Client: The target is an acyl-CoA dehydrogenase from Actinomycetota, possibly just one domain of it: MADVSFEKDILPLFTETDIDHMNDQGVMLSDYDYMKEPDNAADVLRTLEDGSMPPTWGGGGGAWSEDKVALFRSWAEGGYKP

The starting antibody Fv, numbered sequentially along each chain, is: VH: EVKLLESGPGLVQPSQTLSLTCTVSGFSLTKAVLSWVRQPPGKGLEWIAAISPKGRARYNSALKSRLSINRDTSKSQVFLKMNSLQTEDTAIYFCTRLKFPFTLAYWGPGTMVTVSS VL: DIQMTQSPPSLSASLGDKVTITCQASQDVKNLVAWYQQKPGKAPRQLIRYGDVLNLGTPSRFSGSGSGRDFSFSISNVASEDIASYYCLQAFYPSTFGAGTKLEIK

The two are predicted to dock like this:
């Protein structure tokens, strides 16, 4: 597995709008300490896989492509590297 | 350990302003969403307000004109004010931490507010 | 605001039954639905988040399902400790609860 970095590879996948909307929901997408927690990462991955997040409401970016979801999954499976 | 505790006046008169405080411990207000939920006696739950980790307020649309939610993060306190109280505002008011949508919700024990002349 | 229409308003079940409660959202809420149990005189307790994920400490006889607008909550092997009111909540802001379902054991 290639090493997938949160800062280099994962964080840029979220728009500023996505980060702001999800922060209002208590999901701190730009906070590495939050995201590296396995339960939090798993919950985020689940929402990315079924397209429920990022939400489209209020101008959000909407569902990710399968390539982006796969990259997030690789990051989690690779040990949540910073 | 996560704890939430509501405090309020108990009995208030119609037309007055309700002031409630939720004091929290075990987490930072900058890392969680805090909400207020109320329940009139014998009735269902009604979500009324939330404040985000960044301090952004959200309100129940039907109540928004009478509500204000604020916080003091240094004191670990969240405040709810409700103007123009009526008897229909009689309820148990709960403070809750909702870590939407992914983790355990924590609830305070609630505080009873009775609006009566 | 998103309305959550919860059915039925009350249920009467025998011990060991399976019961099902439904909620319908007025618009698409994806899987962002939680289910709460409230025993008389107590604060509500979240049993299920994200439509079908059991919280830590939720017995496995509880389950949730659904996405989009239609959601179900089930209790298999209903026990006497399950006497409570149950509420769905859609988790977008402003959040809204269903009207609740009172479960009684006959």
């Amino acid at each position: 597995m290639a090493d997938v970095s949160f800062e280099k590879d994962i964080l840029p996948l979220f728009t500023e709008t996505d980060i702001d909307h999800m922060n209002d929901q208590g999901v701190m997408l730009s906070d590495y300490d939050y995201m590296k927690e396995p339960d939090n990462a798993a919950d985020v991955l689940r929402t990315l896989e079924d397209g429920s997040m990022p939400p489209t409401w209020g101008g959000g970016g909407g569902a990710w492509s399968e390539d982006k979801v796969a990259l997030f999954r690789s990051w989690a499976e690779g040990g949540y590297k910073p | 350990e996560v704890k939430l505790l509501e405090s309020g006046p108990g009995l208030v008169q119609p037309s007055q302003t309700l002031s409630l405080t939720c004091t929290v411990s075990g987490f930072s207000l900058t890392k969680a969403v805090l909400s207020w939920v109320r329940q009139p006696p014998g009735k269902g739950l009604e979500w009324i307000a939330a404040i985000s980790p960044k301090g952004r307020a959200r309100y129940n649309s039907a109540l928004k004109s009478r509500l204000s939610i604020n916080r003091d993060t240094s004191k670990s306190q969240v405040f709810l004010k409700m103007n123009s109280l009526q008897t229909e505002d009689t309820a148990i008011y709960f403070c809750t931490r909702l870590k939407f949508p992914f983790t355990l919700a924590y609830w305070g024990p609630g505080t009873m507010v009775t609006v009566s002349s | 605001d998103i309305q959550m229409t919860q059915s039925p308003p009350s249920l009467s079940a025998s011990l060991g039954d399976k019961v099902t409660i439904t909620c319908q959202a007025s618009q698409d809420v994806k899987n962002l639905v939680a289910w709460y149990q409230q025993k008389p005189g107590k604060a509500p307790r979240q049993l299920i988040r994200y439509g079908d994920v059991l919280n830590l400490g939720t017995p496995s006889r509880f389950s949730g399902s659904g996405s989009g607008r239609d959601f179900s909550f089930s209790i298999s092997n209903v026990a006497s400790e399950d006497i409570a009111s149950y509420y769905c909540l859609q988790a977008f802001y402003p959040s809204t609860f269903g009207a609740g379902t009172k479960l009684e054991i006959k």

Consultant: All structures and effects here come from computation, not from experiment.

Client: Is the mutant with heavy R56Y and T103G an improvement over the starting design?

Consultant: No, it's predicted to be on par. Heavy Arg56 in CDR-H2 forms salt bridges with target Asp20 and Asp24, whereas tyrosine only grazes Asp24. Heavy position 103 makes no steady contact either way. Those salt bridges may matter less than they appear to. The starting design remains our reference.

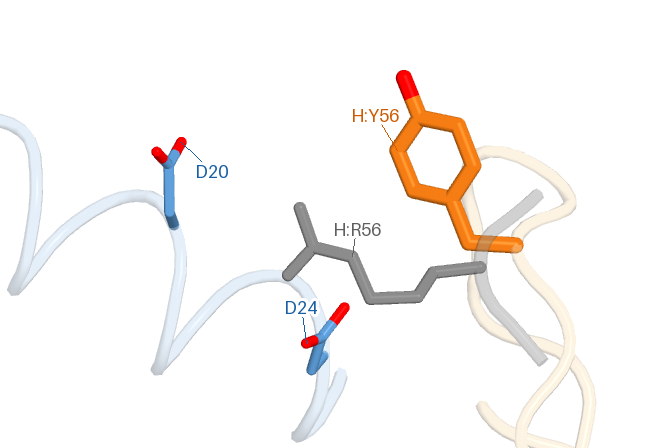
Heavy R56Y beside target Asp20 and Asp24, with the old side chain gray, the new one orange and the target's residues blue. These views use one predicted model apiece and draw its polar contacts as dashes; only those that persist from model to model count as bonds in the text.

Client: Tell me whether heavy S52T improves affinity.

Consultant: No, predicted affinity is steady, so the reference stays. Heavy Ser52 in CDR-H2 hydrogen-bonds to target Asp24. Threonine still rests against that residue but, in this model, lacks the bond.

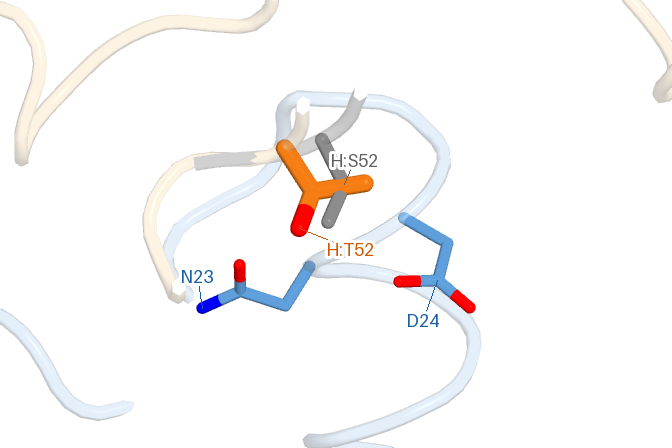
Heavy S52T near target Asn23 and Asp24.

Client: Could heavy P53T and F100E, with light D28E, give a tighter hold?

Consultant: No, a looser hold is predicted, with no reliable pose. In the reference, heavy Pro53 touches target Asn23, and light Asp28 has no steady contact. Heavy Phe100 in CDR-H3 lies against target Gln25, Val27 and Met53. A charged glutamate plausibly suits that largely nonpolar patch poorly, but the changes aren't separated.

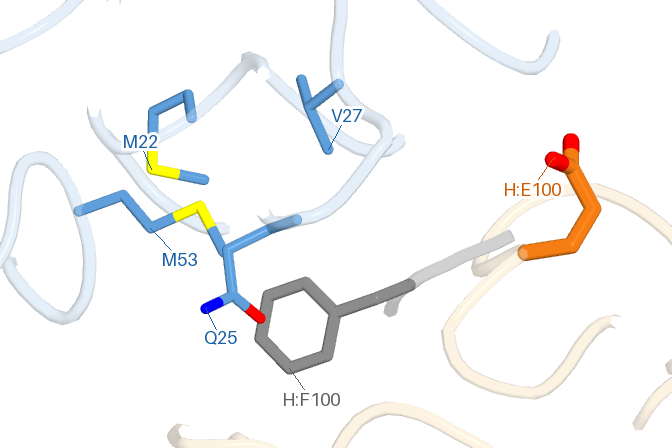
Heavy F100E, laid onto the reference pose, with target Met22, Gln25, Val27 and Met53.

Client: Does heavy S52T with light Y50N and F92L improve on the reference?

Consultant: No, it's computed to be about level. Light Tyr50 in CDR-L2 covers target Arg46 and Thr47 and hydrogen-bonds to their backbone and to target Asp50 and Ser52. Asparagine trades all that for a bond to target Asp43, while light Leu92 loses phenylalanine's contact with target Trp57. Heavy Thr52 bonds to target Asp24, which heavy Pro53 and Lys54 now also touch, perhaps offsetting the losses.

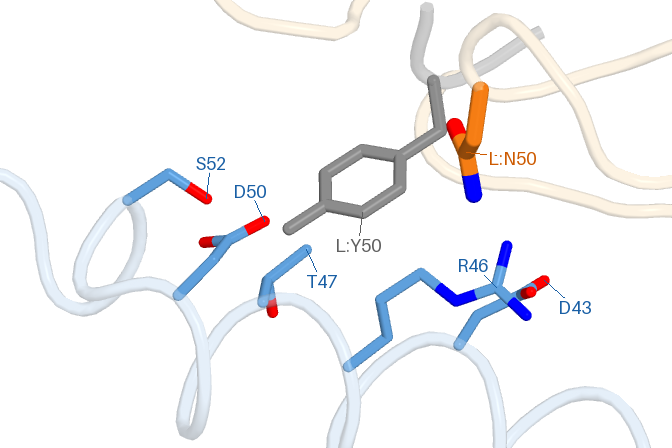
Light Y50N with target Asp43, Arg46, Thr47, Asp50 and Ser52.

Client: Would affinity rise with heavy S52A and light V53T?

Consultant: No, modelled affinity holds steady. Alanine has no hydroxyl to bond with target Asp24, and light Thr53 gives up valine's contact with target Arg46. Neither interaction seems essential here.

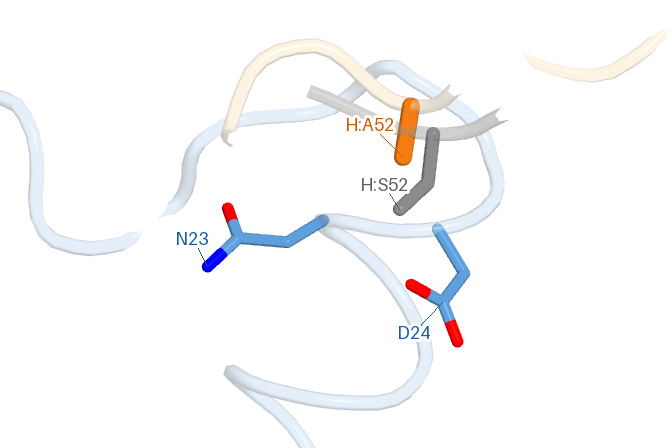
Heavy S52A next to target Asn23 and Asp24.

Client: Might light L32F, R49F and Y50L tighten the grip?

Consultant: No, the predicted grip is looser, and no trustworthy pose emerges. Light Leu32 has no steady contact to lose, but replacing framework Arg49 removes its salt bridge to target Asp43, and leucine cannot make light Tyr50's hydrogen bonds. Stripping both polar groups from a charged surface may be the cost, though no single change can be blamed.

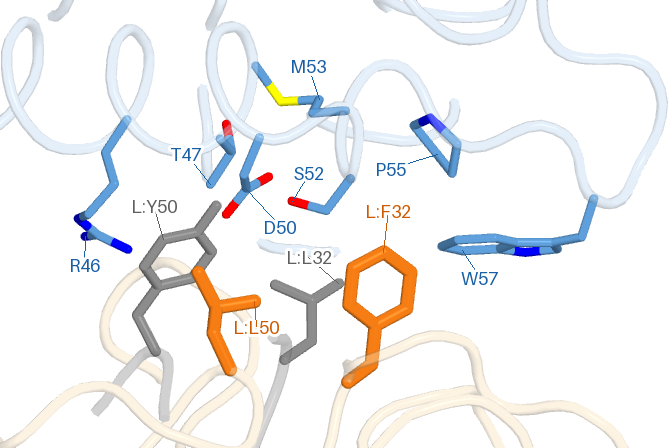
Light Y50L and L32F with target Arg46, Thr47, Asp50, Ser52, Met53 and Trp57.

Client: Is heavy R56N an improvement?

Consultant: No, it's predicted to be on par. Arginine's salt bridges to target Asp20 and Asp24 give way to a hydrogen bond with Asp24. As with tyrosine, this suggests the position doesn't need a positive charge.

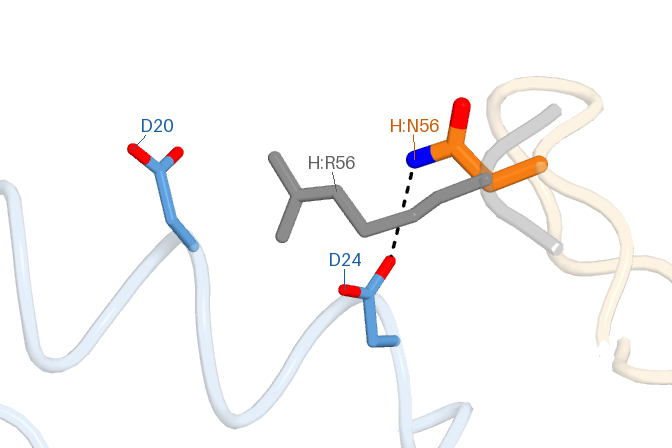
Heavy R56N beside target Asp20 and Asp24.

Client: Tell me whether heavy S52T and L98Q, with light L32F, improve affinity.

Consultant: Yes, predicted affinity improves, and this mutant becomes the reference. Light Phe32 in CDR-L1 reaches target Thr47 and Ser52, where leucine made no steady contact. Heavy Gln98 just brushes target Gln25. Heavy Thr52 keeps the bond to target Asp24, and heavy Lys54 gains a backbone-mediated one, although heavy Arg58 loses its salt bridge there.

S52T alone is neutral, so the added aromatic packing is a plausible contributor. It isn't isolated, however, and L32F also appears in the weaker mutant that replaces light Arg49 and Tyr50.

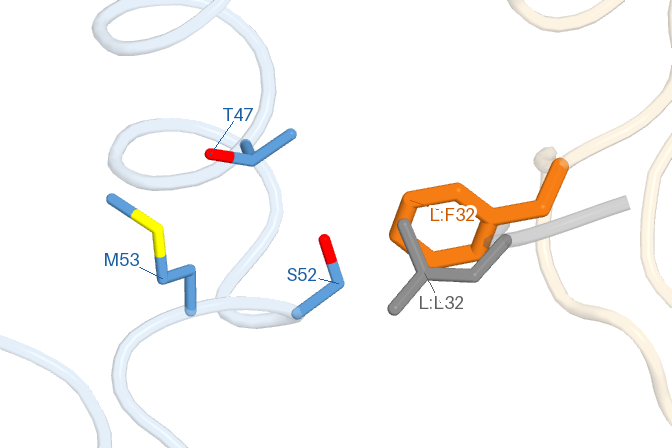
Light L32F with target Thr47, Ser52 and Met53.

Client: Could heavy P53V and light N55D give a tighter hold?

Consultant: Yes, a tighter hold is predicted, and both carry forward. Heavy Pro53 only leans on target Asp24. Valine contacts target Asn23, Asp24 and Met28, and its backbone hydrogen-bonds to Asp24. Unlike proline, it has a backbone NH to donate, which may explain the gain. Heavy Gln98 and light Tyr93 also gain bonds to target Gln25. Light position 55 makes no steady contact before or after, but an indirect effect remains possible.

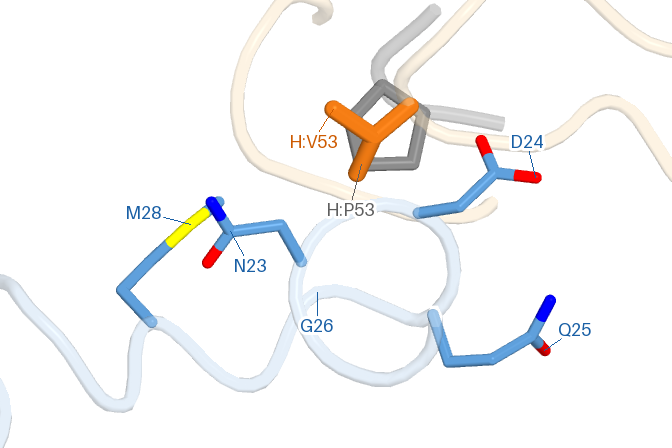
Heavy P53V with target Asn23, Asp24, Gln25, Gly26 and Met28.

Client: Is the mutant with light K30L, G51A and V53E better than the reference?

Consultant: No, it's a predicted step backward. Light Leu30 touches target Ser52 as lysine does, and light position 51 stays out of contact. Light Glu53 retains valine's packing on target Arg46 and adds a salt bridge, as does light Asp52. These favorable-looking contacts don't explain the decline.

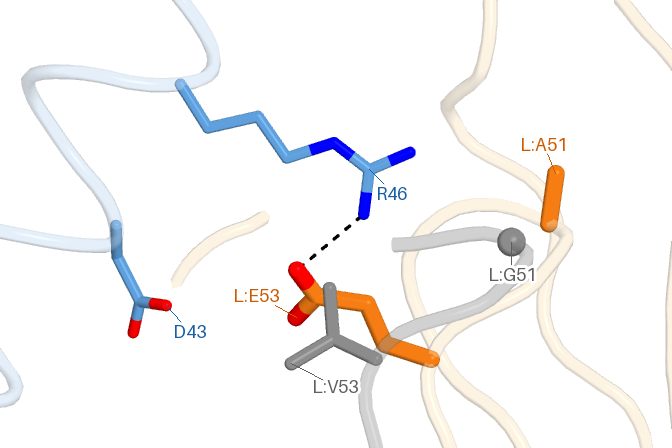
Light V53E and G51A near target Asp43 and Arg46.

Client: Do heavy V53Y and F100W, with light Y93F, raise affinity?

Consultant: No, predicted affinity drops sharply, and the pose is uncertain. In this reference, heavy Phe100 nestles among target Met22, Val27, Asp43, Val44 and Thr47, and heavy Val53 sits close against target Asp24. Larger side chains could crowd either site. Light Phe93 also lacks the hydroxyl with which tyrosine can bond to target Gln25. Any of these might contribute.

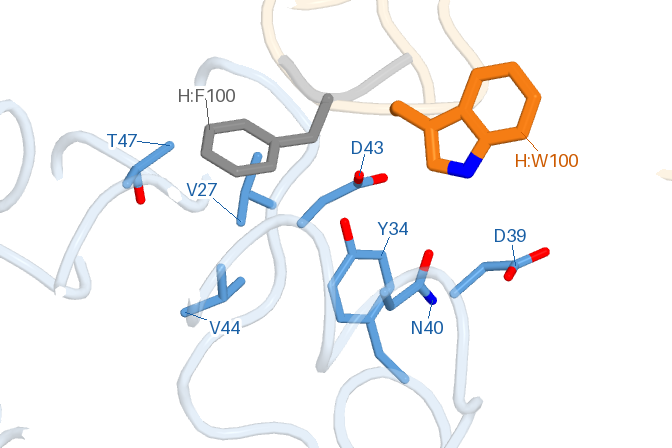
Heavy F100W, laid onto the reference pose, with target Val27, Tyr34, Asp43, Val44 and Thr47.

Client: Could heavy K54N with light V53I and Y93S strengthen the hold?

Consultant: No, the modelled hold is looser. Heavy Asn54 hydrogen-bonds to target Asp24 but loses lysine's salt bridge to target Asp20. Light Ile53 meets target Arg46 much as valine does. Light Ser93 in CDR-L3 gives up tyrosine's packing and bond with target Gln25, presumably because it is too short. The lost contacts offer a likely explanation, though their shares are unknown.

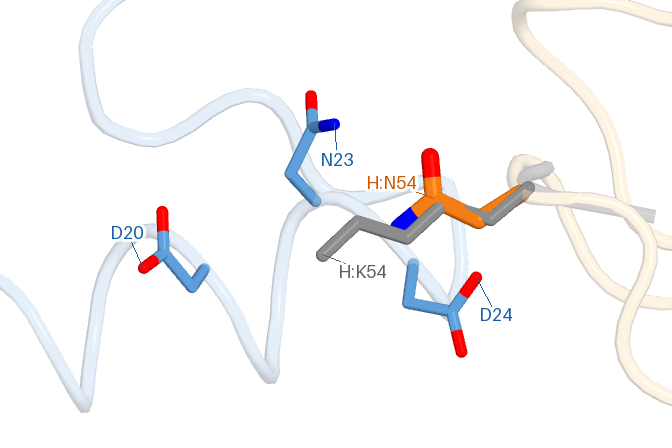
Heavy K54N with target Asp20, Asn23 and Asp24.

Client: Are heavy L34I and light N31G an improvement?

Consultant: No, they're predicted to be a large step backward. Heavy position 34 has no steady target contact in either form. Light Asn31 in CDR-L1 hydrogen-bonds to target Asp50, and glycine has no side chain to do so. Light Tyr50 also stops packing on Asp50, and heavy Gln98 loses its bond to the backbone of target Gln25, so the disturbance seems to spread.

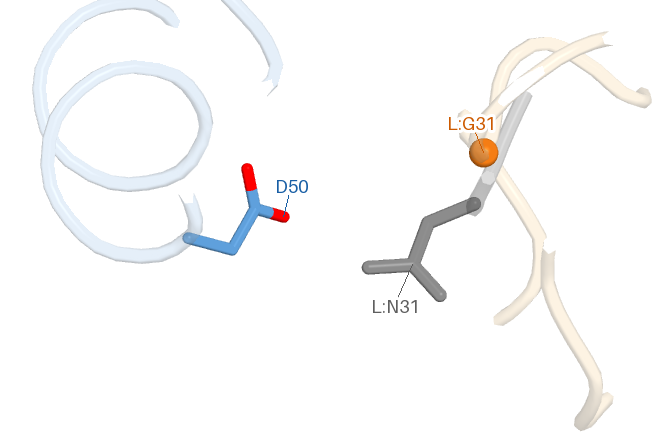
Light N31G beside target Asp50.

Client: Tell me whether light S95K improves affinity.

Consultant: Yes, computed affinity improves, making this the reference. Neither serine nor lysine at this CDR-L3 position makes steady contact with the target. Elsewhere, heavy Phe102 and light Phe32 both gain contact with target Met53. I infer an indirect effect on how the loops sit, though the contacts don't show how it arises.

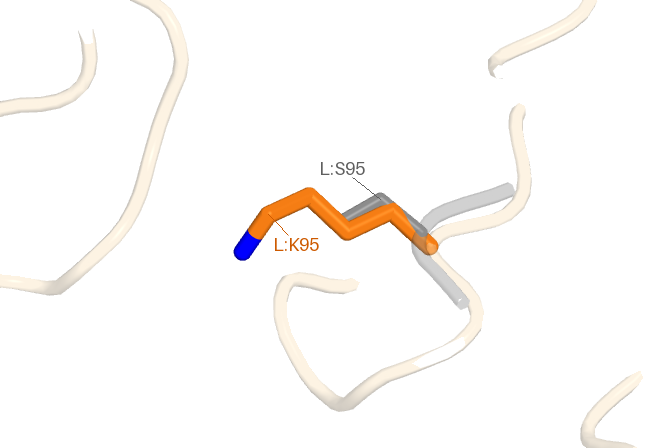
Light S95K, with no target residue close enough to be drawn.

Client: Could heavy V53Y and light K30Q give a tighter hold?

Consultant: No, the predicted hold is far looser, without a dependable pose. Light Lys30 rests on target Ser52 in the reference, while heavy Val53 fits against target Asn23 and Asp24. Both mutants carrying V53Y fare very poorly, which suggests the ring disrupts that close backbone approach, although it never appears alone.

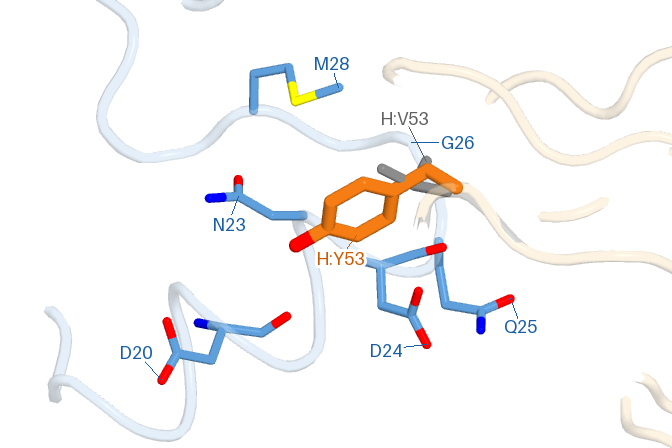
Heavy V53Y, laid onto the reference pose, with target Asp20, Asn23, Asp24, Gln25 and Met28.

Client: Is light N31G by itself an improvement?

Consultant: No, it's a predicted step backward. The bond to target Asp50 disappears again, and heavy Phe102 and light Phe32 lose contact with target Met53. This isolates the change: asparagine is favored over glycine, perhaps because it both bonds to the target and steadies its loop.

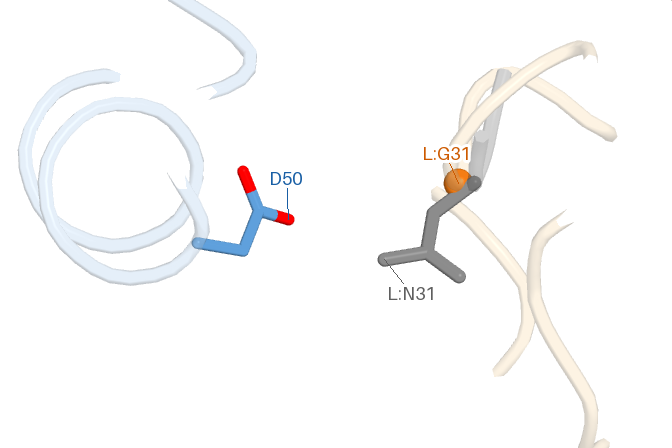
Light N31G next to target Asp50.

Client: Which design comes out best overall?

Consultant: The one carrying heavy S52T, P53V and L98Q with light L32F, N55D and S95K. It is predicted to bind far better than the start, with moderate confidence in the interface. Its sequence is: VH: EVKLLESGPGLVQPSQTLSLTCTVSGFSLTKAVLSWVRQPPGKGLEWIAAITVKGRARYNSALKSRLSINRDTSKSQVFLKMNSLQTEDTAIYFCTRQKFPFTLAYWGPGTMVTVSS VL: DIQMTQSPPSLSASLGDKVTITCQASQDVKNFVAWYQQKPGKAPRQLIRYGDVLDLGTPSRFSGSGSGRDFSFSISNVASEDIASYYCLQAFYPKTFGAGTKLEIK

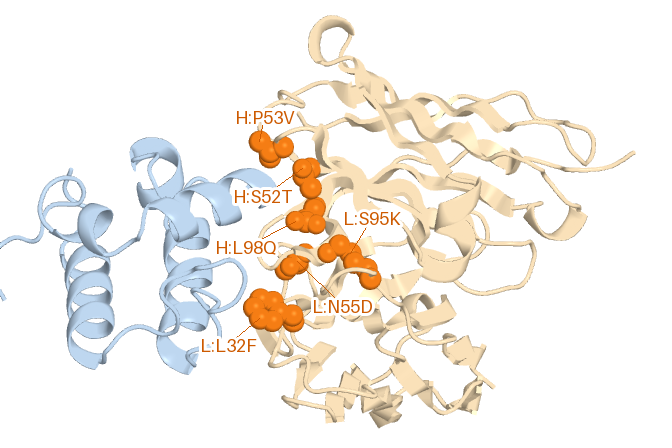
The final complex, with the target pale blue, the binder pale orange and the side chains that differ from the start as orange spheres.

Client: So what does this target want from a binder?

Consultant: The predictions favor a close fit of CDR-H2 against target Asp24, with a compact residue such as valine at heavy 53 offering backbone hydrogen bonds, next to heavy Lys54. Heavy 52 and 56 are more tolerant. Target Gln25 is met by polar side chains with enough reach, heavy Gln98 and light Tyr93.

They also favor phenylalanines at heavy 100, heavy 102 and light 32, covering the patch around target Met22, Val27, Thr47 and Met53. Beside it, light Asn31 bonds to target Asp50 and light Arg49 pairs with target Asp43. Lysine at light 95 appears to help indirectly.

The clearest thing to avoid is glycine at light 31. On evidence from combined changes, the predictions also disfavor tyrosine at heavy 53, glutamate or tryptophan at heavy 100, losing the tyrosine at light 93, and making light 49 and 50 both nonpolar. Extra salt bridges to target Arg46 are no guarantee of a predicted gain.